Substitutions in a minibinder against UreD

The target is the urease accessory protein UreD from Enterobacteriaceae.

Target sequence: MNGCRRTPFFFPGARANLQTIFHLCATSTLLAWDLLCLGRPVMGETFSHGTLANRLEVWVDETPLLVERLRLADGQLACIAQRPWIGTLLFYPASETLLDGVRERLAGLASYAGASLTDGLLTVRFLSDDNLLCQRAMRDIWQFMRPHLTGKPPVPPRIWLT

Starting binder, the first baseline: SIYLKQQMAIVSTNDRIKLIVFKLDFDLEEDSFEDIADKLEEVVEEYSDDVEVELEPGKDSLRVVRELNDDDFYFKKEITITDDD

Modelled complex:
């Protein structure tokens, strides 16, 4: 016997709690990429049992710039438009000019996507049912933003480690 | 079934740019919490040398904490999975 778990029907549900916290100062620079997938959409599997609580916070000094909660229970996916891929990009510090550039790039996408700017924090959201298109869109935004924040040419994430 | 897949990237300013990429796969119907912790250890060793990771696999729960404390910023990612039964 391999492991303690055998079948889905012996596992009536799990509670998943995710919390992500960034505490920055005014001179900090942040570029963050988070992509969450519910179920195994490629295999035709959906998020049908259990609960998810996902909390994201971004603070600059004593000021909360973003406090966001996502709660899903028992396959109730209406708040994410039944789309299993949930992408988030965070960029700090950003400007209205950068927001405009990001929104222009998002306008060409078929996916649910949007961007907002609050006190220099640029937040980009993606809801998708296509992993490859979602990651391509996220990469395009990342490559647009990175030179403005770091002064370096756009590169794939893995080759930036030096 | 619950299946969670994540990637995370963090970049710090001034003297260094760090990109930390995680790939996390959770399939609670096919993997034990020990198996999930083993998979996470492999990913941490490959992609996330700059992030401190605590893995606390239990019989009915898994807690994973990823933490980066730098002069200019702090990051923490905590994942807790609990079997209802």
């Amino acid at each position: 016997m391999n492991g303690c778990r055998r079948t889905p029907f012996f596992f009536p549900g799990a509670r998943a709690n995710l919390q992500t916290i960034f505490h920055l100062c005014a001179t900090s620079t942040l570029l963050a990429w988070d992509l969450l997938c519910l179920g195994r959409p490629v295999m035709g599997e959906t998020f049908s049992h259990g609960t998810l609580a996902n909390r994201l916070e971004v603070w600059v000094d004593e000021t909360p710039l973003l406090v966001e909660r996502l709660r899903l229970a028992d396959g109730q996916l209406a708040c994410i438009a039944q789309r299993p891929w949930i992408g988030t990009l965070l960029f700090y510090p950003a400007s209205e000019t950068l927001l405009d550039g990001v929104r222009e790039r998002l306008a060409g996408l078929a996916s649910y996507a949007g961007a907002s700017l609050t006190d220099g924090l640029l937040t980009v959201r993606f809801l998708s049912d296509d992993n490859l298109l979602c990651q391509r869109a996220m990469r395009d935004i990342w490559q647009f933003m990175r030179p403005h924040l770091t002064g370096k040419p756009p590169v794939p994430p893995r080759i930036w480690l030096t | 079934s619950i299946y969670l897949k994540q990637q995370m990237a963090i970049v710090s300013t001034n003297d260094r740019i760090k990109l930390i990429v995680f790939k996390l796969d959770f399939d609670l119907e096919e993997d034990s919490f020990e198996d999930i912790a083993d998979k996470l250890e492999e990913v941490v060793e490959e992609y996330s040398d700059d992030v401190e990771v605590e893995l606390e696999p239990g019989k009915d729960s898994l807690r994973v904490v990823r933490e980066l404390n730098d002069d200019d910023f702090y990051f923490k990612k905590e994942i807790t999975i609990t079997d209802d039964d």

Every structure and binding outcome here comes from prediction, not measurement.

What does I17V/L19K/D60N/E78M do, when binder I17 grazes target K152, E78 makes a backbone hydrogen bond with target Q19, and the others lack steady contacts? Predicted affinity decreases, so the baseline stays. M78 keeps the bond and leans on Q19, V17 loses touch, and K19 brushes target P157 and R158. These contacts do not explain the decline.

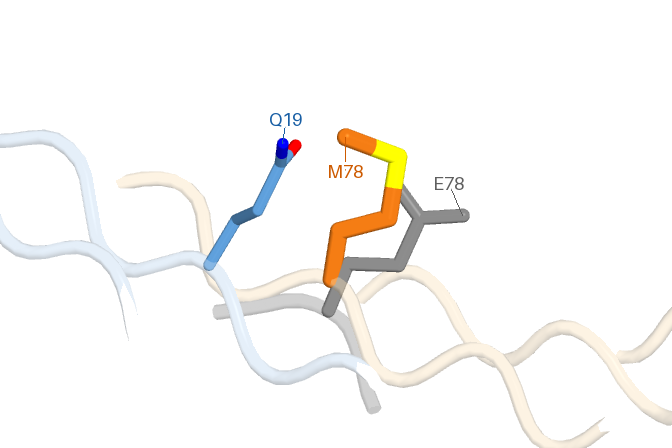
E78M beside target Q19, with the old side chain gray, the new one orange and target residues blue. Each close-up shows one of several predicted models, with close polar atoms joined by dashes; the description keeps to bonds found in a majority of the models.

How does D27E/L28Y/S32D/K76M fare? Binder D27 forms a salt bridge with target R40 near target E45, L28 touches target F11, S32 has no partner, and K76 pairs backbones with target I21. Computed binding goes down sharply. The mutant cannot be placed reliably on UreD and is dropped, with no single substitution identifiable as the cause.

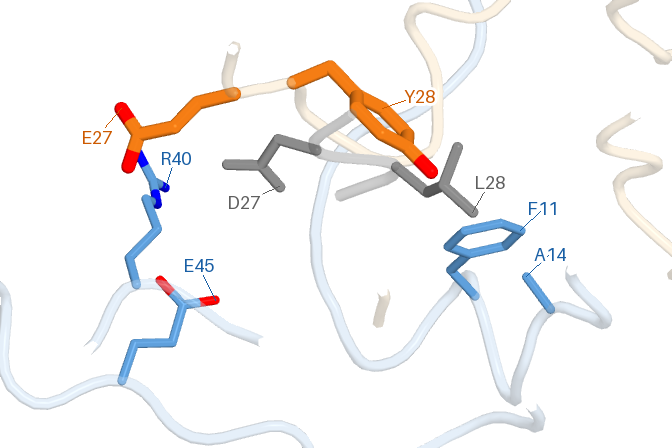
L28Y and D27E, overlaid on the baseline pose, with target F11, A14, R40 and E45.

Binder M8 rests on target W33, while D72, K77 and E78 hydrogen-bond to target C25 and S28, T20, and Q19, respectively. What follows from M8K/D72N/K77Y/E78L? Predicted affinity is lower, and the baseline holds. K8 pairs backbones with W33 and reaches target W142 and W160, but N72 and Y77 lose their hydrogen bonds, which may outweigh that gain.

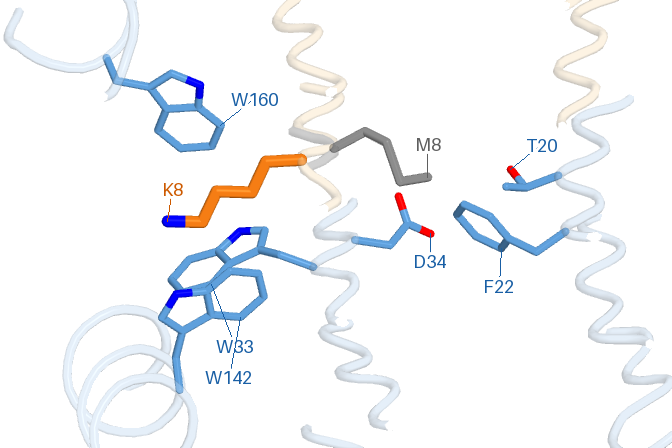
M8K among target W33, W142 and W160.

What about D84R, where the binder's aspartate has a salt bridge to target R15 and a backbone bond to target G13? The substitution is predicted to be deleterious and is discarded. R84 still touches those residues but loses the bridge and the bond, probably because a positive side chain suits R15 poorly.

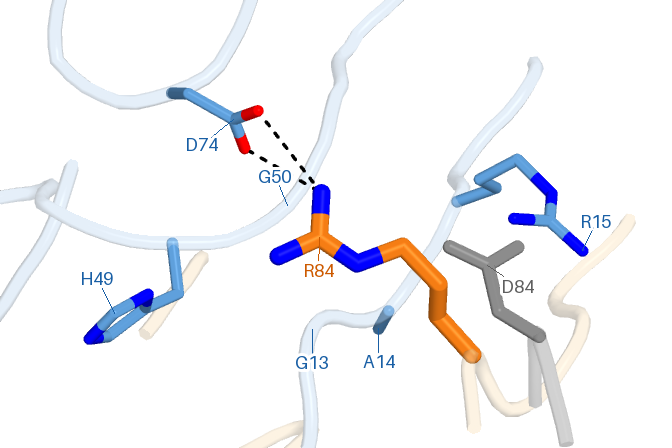
D84R near target G13 and R15.

Binder K77 lies against target T20 and hydrogen-bonds to it. What does K77N bring? Predicted affinity increases, and this mutant becomes the baseline. N77 keeps a bond to T20 and adds one to the backbone of target Q19, suggesting that a short amide fits here. The binder also shifts, and its L4 pairs backbones with target C37.

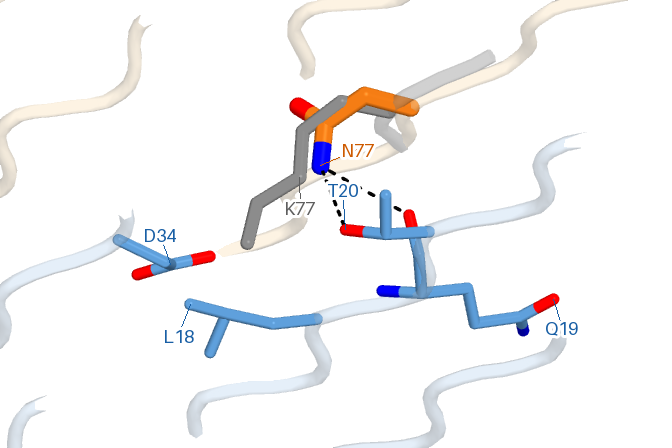
K77N beside target Q19 and T20.

What happens with F26M/L28M/V43I/I79N? Binder F26 and L28 have no steady partners in this baseline, V43 touches target I159, and I79 touches target L18. Predicted affinity is far lower, so nothing carries forward. I43 only grazes target P157, and N79 sets a polar amide against the nonpolar L18. Either could be costly, though neither is tested alone.

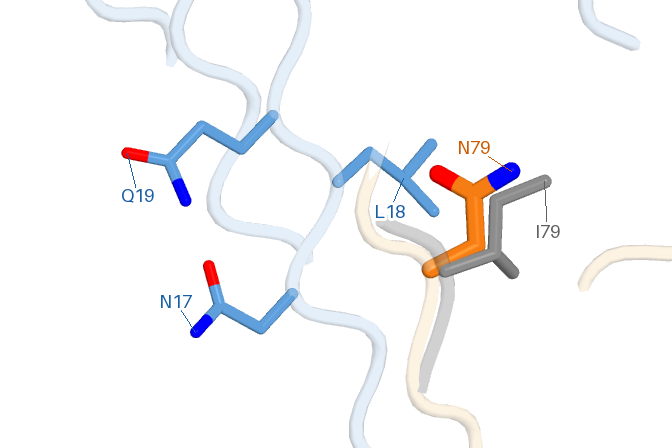
I79N with target N17, L18 and Q19.

Does Y74Q matter, given that the binder's tyrosine both lies against target H23 and pairs with its backbone? The change is predicted to be neutral and is not kept. Q74 gives up the packing but retains the backbone bond, so the ring appears dispensable.

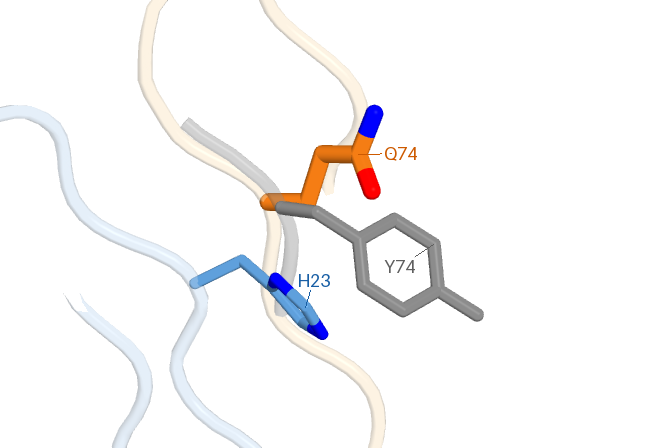
Y74Q next to target H23.

What does L28M do alone, at a binder loop position currently without a partner? Computed binding is about the same, and the baseline stands. M28 reaches target F11 to no evident benefit, which also makes it an unlikely sole cause of the earlier decline with F26M/L28M/V43I/I79N.

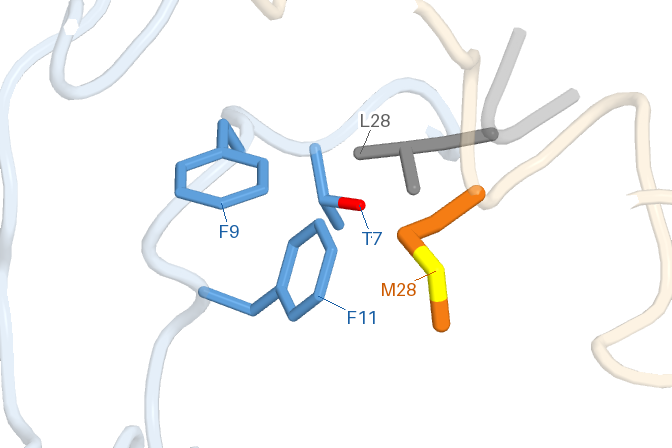
L28M near target T7, F9 and F11.

And D25R, a charge reversal at a binder strand position with no lasting target contact? Predicted affinity hardly changes, so D25 stays. R25 finds no partner either, which may be why its charge matters little in this pose.

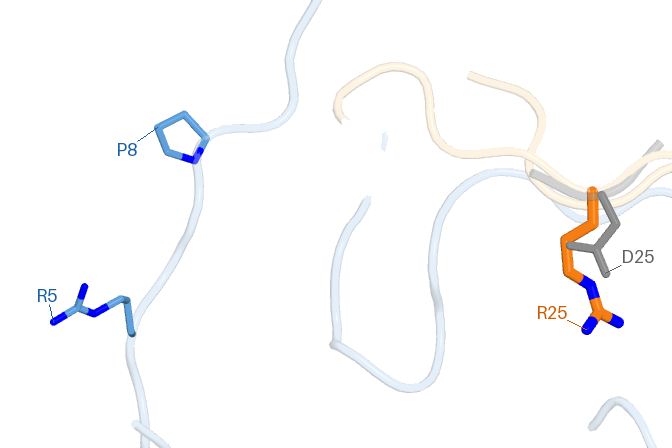
D25R with target R5 and P8.

How does V11I/E46Q/F73M/E78D compare? Binder V11 skims target L24, T29 and L30, E46 has no partner, F73 sits against target F22 and L24, and E78 pairs backbones with target Q19. Computed binding goes down, and the mutant is set aside. I11 gains target F22 and D78 keeps its bond, but M73 merely brushes target H23. Lost aromatic packing is a plausible cause.

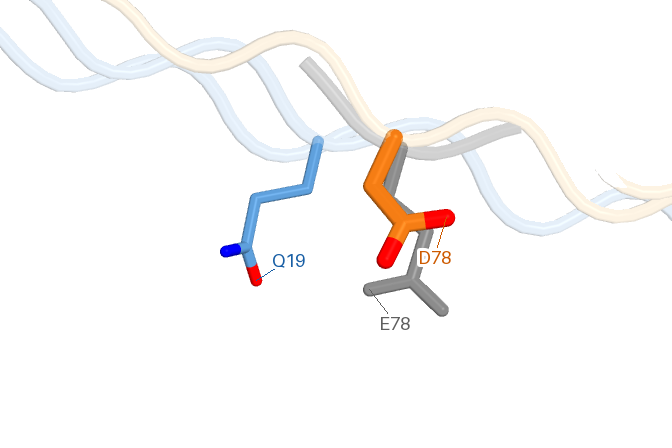
E78D beside target Q19.

What comes of Y3K/Q7L/F26M/F75L? Binder Y3 grazes target C37, Q7 hydrogen-bonds to target D34, F26 lacks a partner, and F75 meets target F22. Predicted affinity decreases greatly, leaving the baseline in place. K3 pairs backbones with C37 and L75 still meets F22, while L7 trades the D34 bond for contact with target T20. That trade may hurt, as may removing aromatic rings.

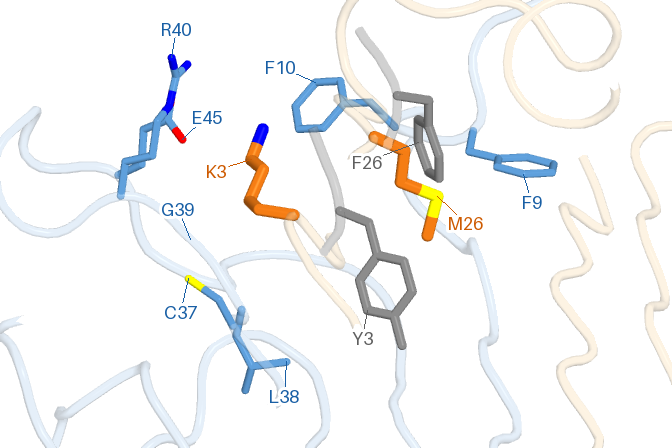
Y3K and F26M with target F10, C37, L38 and G39.

Where does Y3F/I10E/V11I/K76Y lead? Binder Y3 and V11 have only the light contacts just described, while I10 and K76 pair backbones with target L31 and I21, respectively. Computed binding goes up, and all four substitutions enter the baseline. The backbone pairing survives, and E10 adds a salt bridge to target R146. F3 nestles against target F10 and L38, I11 against target F22 and L30, and Y76 against I21. Charge matching and fuller nonpolar contact probably help, but the credit cannot be divided, and V11I also appears in a mutant with lower predicted affinity.

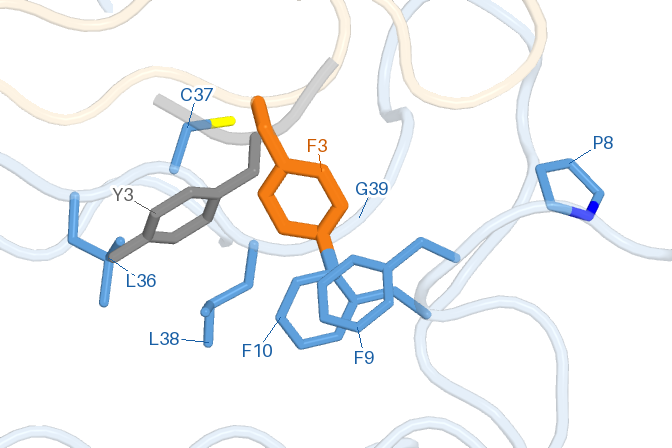
Y3F among target F10, C37 and L38.

Binder S12 shares a backbone hydrogen bond with target T29. What is the effect of the bulkier S12L? Predicted affinity is essentially unchanged, and serine stays. L12 keeps the bond and lies against target T29 and T150, so the backbone may matter more here than added bulk.

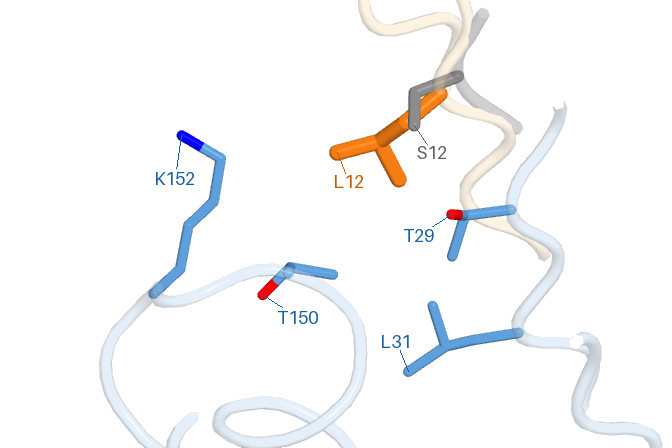
S12L near target T29 and T150.

What about V21L, which adds one carbon to a binder residue lightly touching target I159? It is predicted to be strongly deleterious and is rejected. L21 has no stable target contact, the pose shifts, and binder L4 loses its backbone bond to target C37. Leucine's different shape may disturb how the binder presents its first strand.

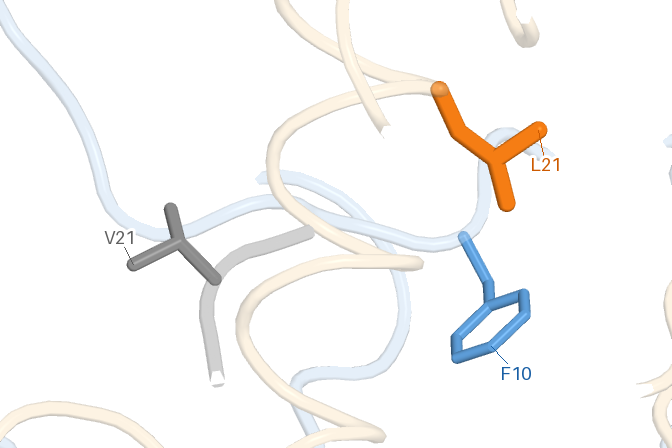
V21L with target F10, the old binder overlaid on the new pose.

How does F3M/E10K/E29D/F73P turn out? Binder F3 touches target F10 and L38, E10 and E29 form salt bridges with target R146 and R40, respectively, and F73 touches target L24. Predicted affinity is much lower, and the baseline remains. With no trustworthy placement, the new contacts are unknown. Lysine could repel R146, and proline, lacking a backbone amide hydrogen, could disrupt the binder's fifth strand.

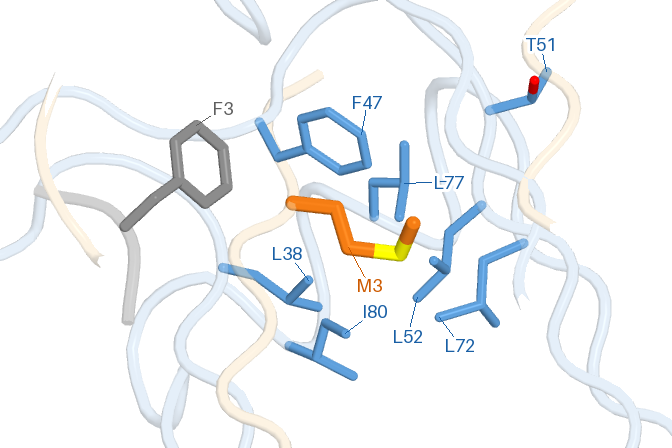
F3M, overlaid on the baseline pose, with target L38, F47 and L52.

What does S1M do at the binder's N terminus, where serine now has no steady partner? Predicted affinity is higher, and the mutant becomes the baseline. M1 settles against target A14, R15, A16, F47 and G50, so its long nonpolar side chain likely anchors a loose end. Binder D25 also gains a salt bridge to target R40, although binder D84 loses its backbone bond to target G13.

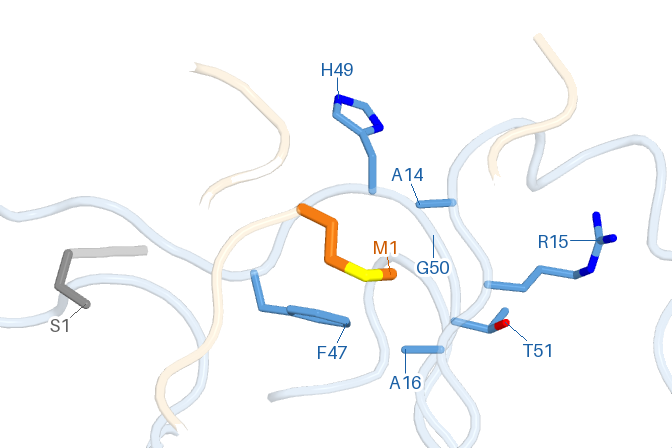
S1M with target A14, R15, A16, F47 and G50, the old binder overlaid on the new pose.

The best design overall carries S1M/Y3F/I10E/V11I/K76Y/K77N, and its predicted affinity is far higher than that of the starting binder.

Final sequence: MIFLKQQMAEISTNDRIKLIVFKLDFDLEEDSFEDIADKLEEVVEEYSDDVEVELEPGKDSLRVVRELNDDDFYFYNEITITDDD

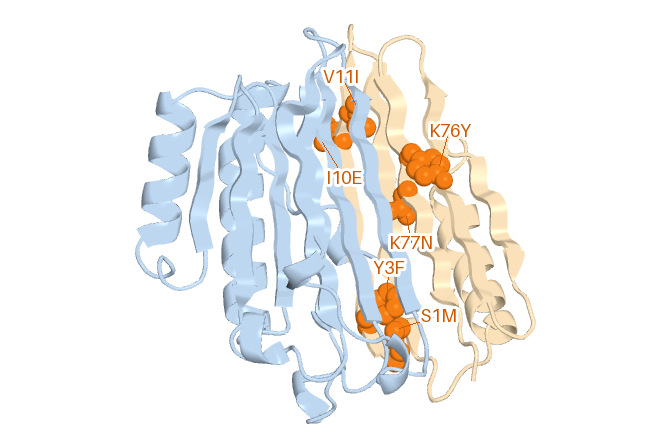
The final complex, with UreD pale blue, the binder pale orange and side chains that differ from the start as orange spheres.

The predictions favor a binder whose first and fifth strands pair backbones with UreD, along target T29 to G39 and R15 to C25. On that frame, they favor methionine at binder position 1 and a short hydrogen-bonding amide at 77. They also favor, as a group, aromatic rings at 3 and 76, isoleucine at 11, and an acid at 10 facing target R146. Acids at 25 and 27 meet target R40, and one at 84 suits target R15.

Less directly, the predictions support keeping the binder's Q7 polar, F73 and F75 aromatic, and I79 nonpolar. They argue against arginine at 84, leucine at 21 and, tentatively, proline in a pairing strand. Extra contact alone, as at 12 or 28, does not raise predicted affinity.